Engineer: The target is a G domain-containing protein from Naegleria gruberi, possibly just one domain of it, and the binder is a 63-residue minibinder.

Target: MSLTTLPNLPLKILVVGDPHSGKSSFINTLLKFFNPNIMVETCDVGRKAEVGTLLYESVPVSSANLLLFDSAGKPFENPDDLNTLKLILQGIKTGTNLVENYLTNKIDLDNRIDAVIFVCRACEWNSVSLQKFVKFQNAVKETDVKGLPFNPMIVLTHFTESMSEKQFVDKVTNAVPFAFLDNPKDLSKDLKPQVMEACKRISRQFKAWGFF

Starting design: SDEEFAALFEQLVELVNDPDSTDDEVDEVVEALLEVLADDDGEVRAYRLRRIAHLVRAFRRLQ

The predicted pose of the binder on its target:
């Protein structure tokens, strides 16, 4: 069997978080980090959502052979939301409408998620976001991984210069890779040094997972 | 078994990330992974093979 004949499909990262978590800004910040010449139009398109439709969309990061998936919803608060998450993790087609009760896709390992990033605001990490992450982590653990875990990571957005990482030391942050990011407001400009360092920390985690 | 695959795959990830790893060390772990997959069939085997290939390509690019 020759490995050189296999397609070089991109690895798939699911980005999960509430609509106000800074999830879309985080995705666009990573896009800018991996492709500094990215056009403002591309970044703006990644933020638009059609009212009443929750599409399962992907954003390619071609320089790193990655696909970033935006879950377009909030799949943590009831059993149907968690079942939707489990189907996504095991693989569903892009463009699927994620509105509850419309998911009929078979599991498709070509679309299996290879890593998950849980995004929330730093100020909300305390008991509320932590509880949501624990539910998320349990759903991930219940999903059949076929010997390849869904590599989890936490990104705390709106992490400002006045904050300290010590404020967020807890049992979860000792057990799961963690990064802090002050999402830039304007992606037409170069990323600030602190944002660059946060993106490098996230990229090093991708490398530690063997993604590149 | 799934457990055997997971252990060997983790070993391959560690080798790919170690700048001192040799081609022989990587090839040895890849051969062991392929032996574990020999009796597997279908979509699971195809997925696992693509993940192994991705690591091998990453290793060769860093050389």
């Amino acid at each position: 069997m020759s490995l050189t004949t296999l397609p070089n499909l991109p690895l798939k990262i699911l980005v999960v978080g509430d609509p106000h978590s800074g999830k879309s800004s985080f995705i666009n910040t990573l896009l800018k980090f991996f492709n500094p010449n990215i056009m403002v139009e591309t970044c703006d398109v990644g933020r638009k959502a059609e009212v009443g439709t929750l599409l399962y969309e992907s954003v390619p990061v071609s320089s790193a052979n990655l696909l970033l998936f935006d879950s377009a919803g909030k799949p943590f608060e009831n059993p149907d939301d968690l079942n939707t998450l489990k189907l996504i993790l095991q693989g569903i087609k892009t463009g699927t409408n994620l509105v509850e009760n419309y998911l009929t896709n078979k599991i498709d390992l070509d679309n299996r998620i290879d890593a998950v990033i849980f995004v929330c605001r730093a100020c909300e990490w305390n008991s509320v976001s932590l509880q949501k992450f624990v539910k998320f982590q349990n759903a991930v653990k219940e999903t059949d991984v076929k010997g390849l875990p869904f590599n989890p990571m936490i990104v705390l957005t709106h992490f400002t210069e006045s904050m300290s990482e010590k404020q967020f030391v807890d049992k979860v942050t000792n057990a799961v890779p963690f990064a802090f990011l002050d999402n830039p407001k304007d992606l037409s400009k170069d990323l600030k040094p602190q944002v660059m360092e946060a993106c490098k920390r996230i990229s090093r985690q991708f490398k530690a997972w063997g993604f590149f | 078994s799934d457990e055997e695959f997971a252990a060997l795959f983790e070993q391959l990830v560690e080798l790919v990330n170690d700048p001192d790893s040799t081609d022989d060390e990587v090839d040895e772990v890849v051969e062991a992974l392929l032996e574990v997959l020999a009796d597997d069939d279908g979509e699971v085997r195809a997925y696992r093979l693509r993940r192994i290939a991705h690591l091998v390509r990453a290793f060769r690019r860093l050389q």

Where is the site?

Analyst: Mostly on loops, around target residues L3 to K12, L109 to D114, D144 to P149 and K207 to F212. The binder faces them with helices 1 and 3. All structures and outcomes here are computed, not measured. Each mutant is built on, and compared with, the best design so far, the working design.

Engineer: What does E43->D do to predicted binding?

Analyst: Nothing. The binder's E43, in helix 3, only grazes the target's I107 and L109, and the shorter aspartate still brushes L109. There seems little to gain or lose, and the starting design stays.

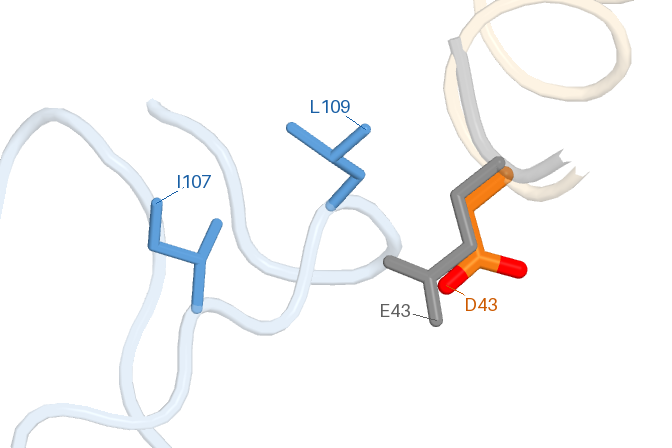
E43->D near target I107 and L109, with the old side chain gray, the new one orange and target residues blue. Here and below, any dashes link polar atoms that lie close in one sampled model; the text follows the consensus of the predictions, so the two can differ.

Engineer: Is predicted binding impaired by R57->T?

Analyst: Yes, impaired. From helix 3, arginine hydrogen-bonds to the target's L6 backbone and to N8, which it also lies against. Threonine hardly reaches N8, so it is probably too short for the job. R57 stays.

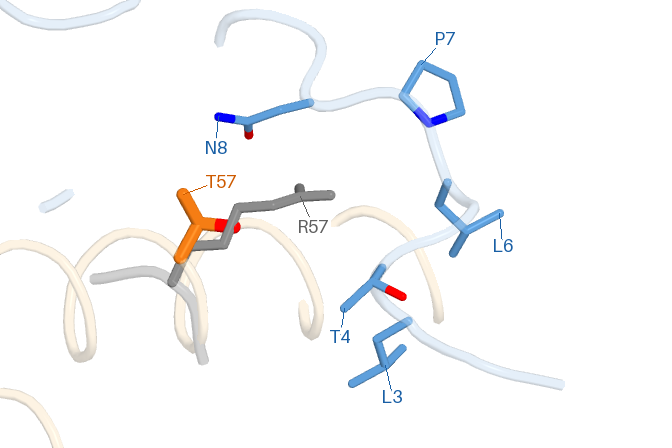
R57->T beside target T4, L6 and N8.

Engineer: True or false: L55->W would outperform the working design.

Analyst: False, it is predicted to underperform badly. Leucine in helix 3 rests on the target's G210, while the mutant has no reliable pose. A glycine lets side chains come close to the backbone, and tryptophan may be too bulky for that fit.

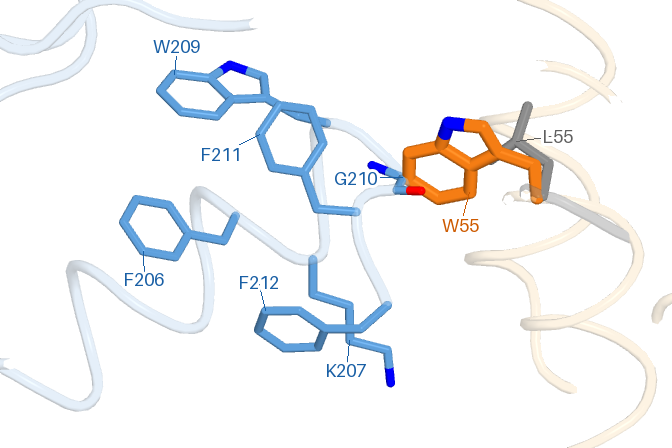
L55->W laid onto the earlier design's pose, near target G210, F211 and F212.

Engineer: Are F9->Y, R48->K and R60->D together an upgrade?

Analyst: Yes, a predicted upgrade. In helix 1, Y9 keeps phenylalanine's contact with the target's L148 and adds P149. In helix 3, K48 keeps the hydrogen bond to the target's K146 backbone and now also nestles against that residue. Position 60 just skims the target's T4 either way. Broader packing may explain the gain, but no single swap can take the credit. All three enter the working design.

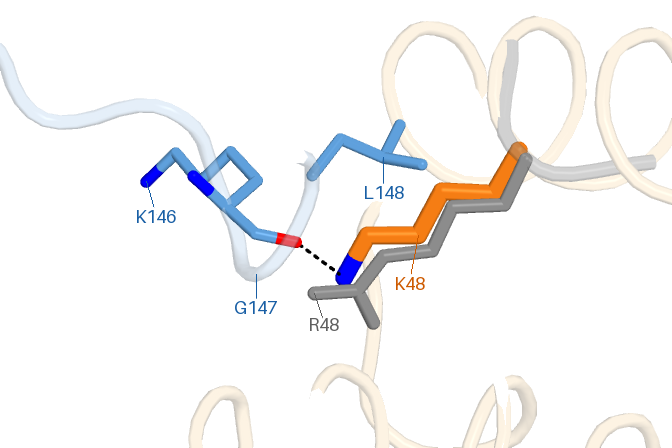
R48->K beside target K146, G147 and L148.

Engineer: Should the combination D2->L, Y47->W and R57->A be avoided?

Analyst: Yes, predicted binding drops sharply, with no dependable pose. D2, in helix 1, touches the target's K146 and sits near the like-charged D144. Y47, in helix 3, lies against the target's L109, R112 and L148 and hydrogen-bonds to D114. Tryptophan lacks that hydroxyl, and alanine cannot make arginine's side-chain bonds. Shortening R57 already hurts alone, but the blame here can't be divided.

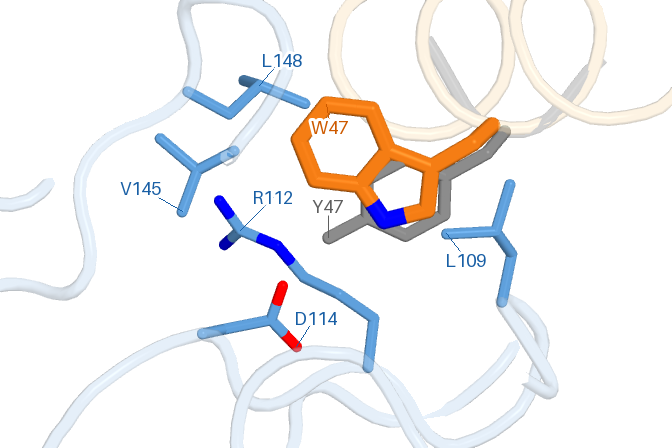
Y47->W laid onto the earlier design's pose, among target L109, R112, D114 and L148.

Engineer: Sum up the predicted effect of F5->Y, A58->M and R61->N.

Analyst: A steep decline. In helix 1, Y5 still covers the target's G147 and L148. In helix 3, M58 extends alanine's F212 contact to G210 and F211, while N61 loses a faint touch on F212. However, the binder's Y9 loses L148 and P149, and its N17 loses a bond to the A208 backbone. The added bulk may shift the binder, though no swap is isolated.

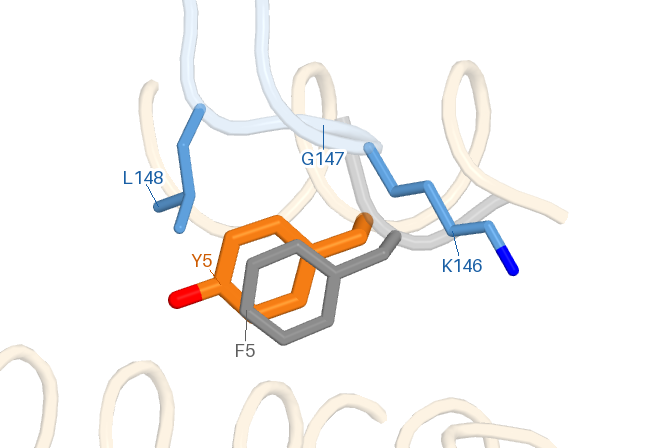
F5->Y beside target K146, G147 and L148.

Engineer: Does E28->A impair predicted binding?

Analyst: No, it's preserved. Neither residue at this helix 2 position keeps any contact with the target, which probably explains the tie. The working design keeps E28.

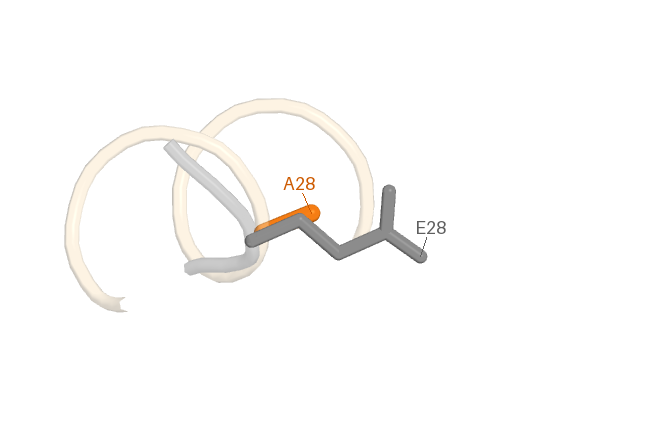
E28->A, with no target residue close enough to draw.

Engineer: True or false: Y9->L, V26->M and R51->F together would beat the working design.

Analyst: False, the mutant is predicted to fall far behind and has no trustworthy pose. The binder's R51, in helix 3, forms a salt bridge with the target's D114 and rests against L11 and L148. Phenylalanine can't supply that charge. Leucine also removes the ring that meets L148 and P149, while V26, in helix 2, has no lasting target contact. The lost salt bridge is a plausible cause, but unproven.

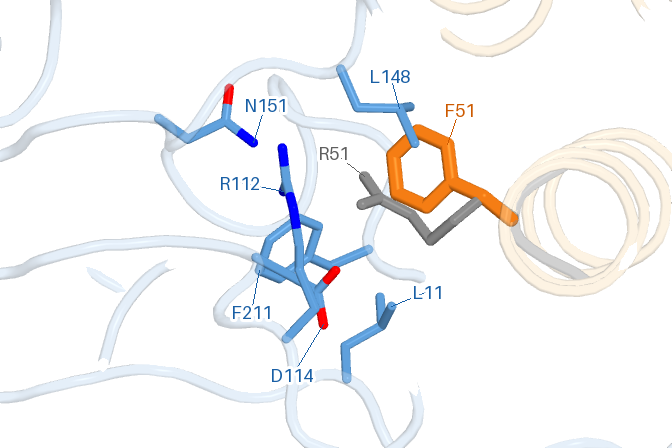
R51->F laid onto the earlier design's pose, near target L11, R112, D114 and L148.

Engineer: Would F5->S, V13->I and R51->A be an upgrade?

Analyst: No, a major predicted downgrade, again without a credible pose. Serine removes the ring covering the target's G147 and L148, isoleucine enlarges a helix 1 side chain touching the target's W209, and alanine gives up the D114 salt bridge. Both mutants lacking R51 fare badly, which suggests it matters, though each carries other swaps.

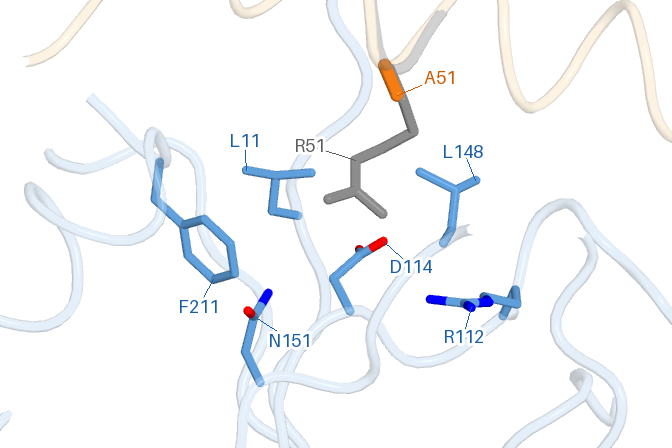
R51->A laid onto the earlier design's pose, near target L11, R112, D114 and L148.

Engineer: Should A6->V be avoided?

Analyst: Yes, predicted binding drops. Both side chains sit on the target's G147 from helix 1, but with valine the binder's K48 loses its hydrogen bond and packing with K146. Y47 regains an earlier bond to the target's R112, apparently not enough to compensate. The branched side chain may nudge the loop away.

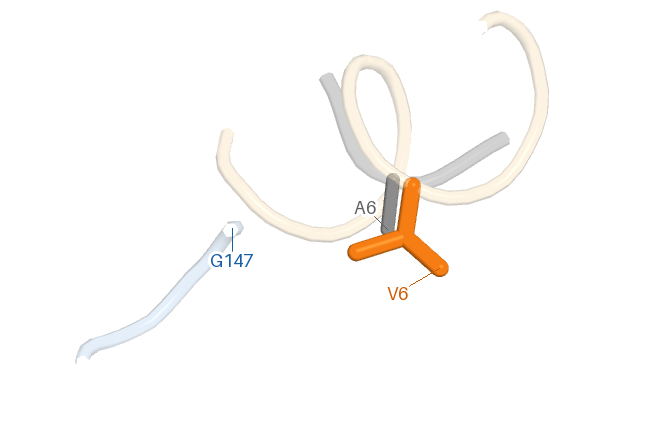
A6->V against target G147.

Engineer: Briefly, what is predicted for N17->F, V44->Q and D60->T?

Analyst: A large decline, with no convincing pose. N17, in helix 1, hydrogen-bonds to the target's K207 and A208 backbone, which a phenyl ring cannot do. V44, in helix 3, offers a nonpolar surface to the target's K146, and glutamine is longer and polar. D60 hardly meets the target, so the other two are likelier causes.

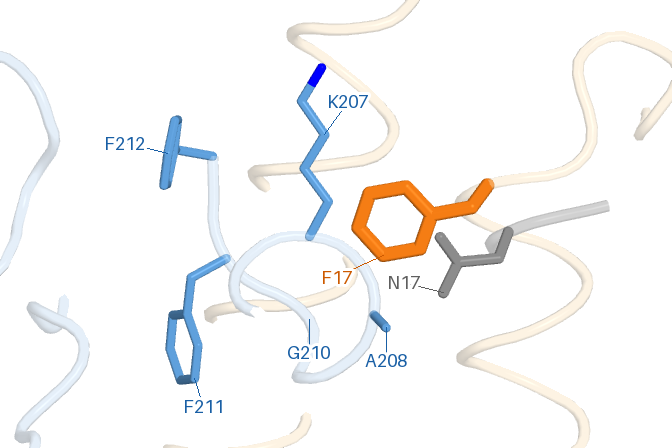
N17->F near target K207, A208 and F212.

Engineer: Is predicted binding impaired by F5->I?

Analyst: No, it's about the same. Isoleucine keeps the target's G147 but loses L148, which the binder's K48 now touches. An aromatic ring seems dispensable here when another hydrophobic side chain replaces it. With no gain, F5 stays.

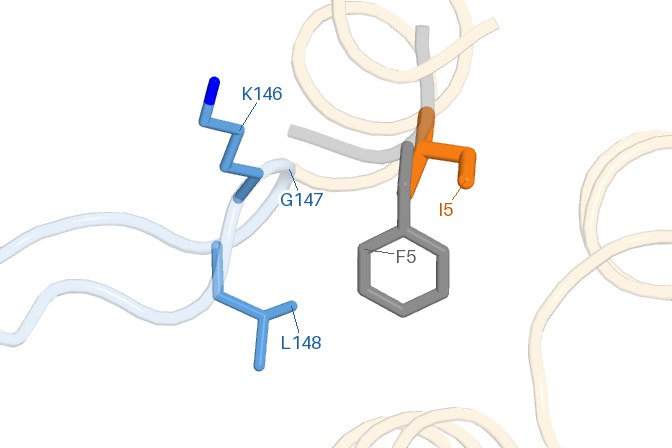
F5->I beside target G147 and L148.

Engineer: True or false: F5->Q, Y47->D and A53->D together would outperform the working design.

Analyst: False, predicted binding is far weaker, and no pose is reliable. The swaps put polar or charged groups where the binder meets the target's leucines: F5 at L148, Y47 at L109 and L148, and A53, in helix 3, at L3. D47 could also repel the target's D114. Any of these might contribute.

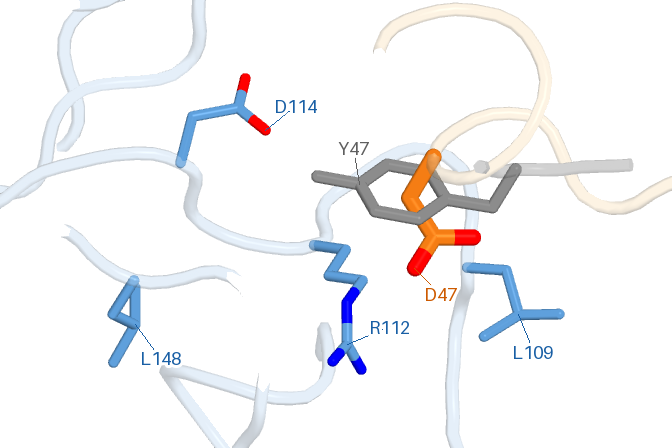
Y47->D among target L109, R112, D114 and L148.

Engineer: Is K48->E an upgrade?

Analyst: No, it's a severe predicted downgrade, with no settled pose. Pairing glutamate with the target's K146 sounds attractive, but the existing hydrogen bond goes to that residue's backbone. Lysine and arginine can both donate to a backbone carbonyl. Glutamate cannot, which may explain the loss.

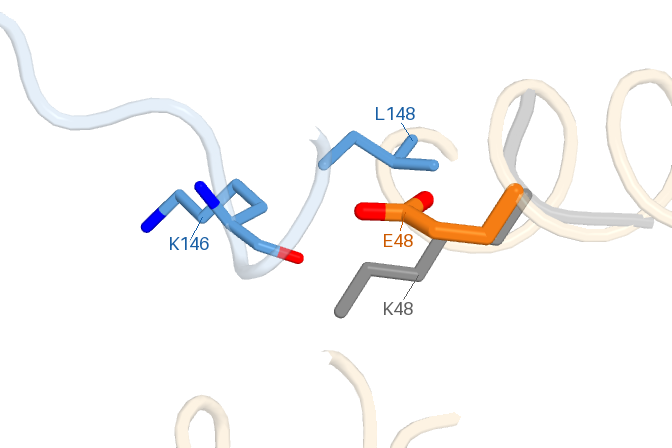
K48->E laid onto the earlier design's pose, near target K146 and L148.

Engineer: Should H54->Q be avoided?

Analyst: No, it boosts predicted binding. Histidine in helix 3 leans on the target's L11, whereas glutamine lies against N8 and L9 and hydrogen-bonds to the L9 backbone. Its flexible amide probably suits that loop better. Elsewhere, the binder's V13 and V16 gain the target's G210 and F212, while N17 and Y47 lose their bonds to A208 and D114. The swap joins the working design.

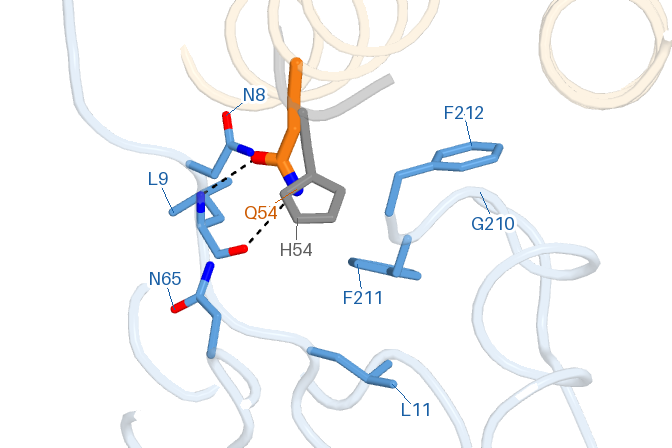
H54->Q near target N8, L9 and L11.

Engineer: Which design is best overall?

Analyst: That one, carrying F9->Y, R48->K, H54->Q and R60->D. It is predicted to bind far better than the start, with a confidently modelled interface.

Final design: SDEEFAALYEQLVELVNDPDSTDDEVDEVVEALLEVLADDDGEVRAYKLRRIAQLVRAFDRLQ

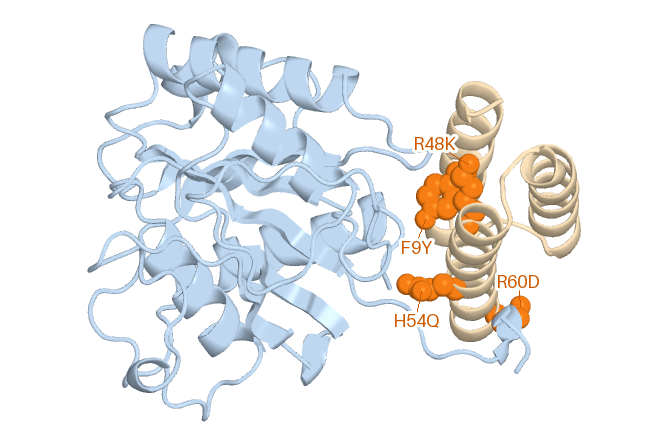
The final complex, with the target pale blue, the binder pale orange and side chains that differ from the start as orange spheres.

Engineer: So what does this target want from a binder?

Analyst: The predictions favor hydrogen-bond donors that reach its loop backbones: glutamine at binder position 54 for L9, long arginine at 57 for T4 and L6, and lysine or arginine at 48 for K146. They also favor a hydrophobic side chain at 5 and a small one at 6 over the target's G147, and leucine at 55 against G210.

Combined swaps give weaker support for N17 at the target's K207 backbone, R51 paired with D114, and tyrosines at 9 and 47 around L148. Positions 28 and 43 tolerate the swaps tried, without benefit. The predictions argue against extra bulk at 6 or 55, a short side chain at 57, a negative charge at 48 and, less certainly, polar groups against the target's leucines.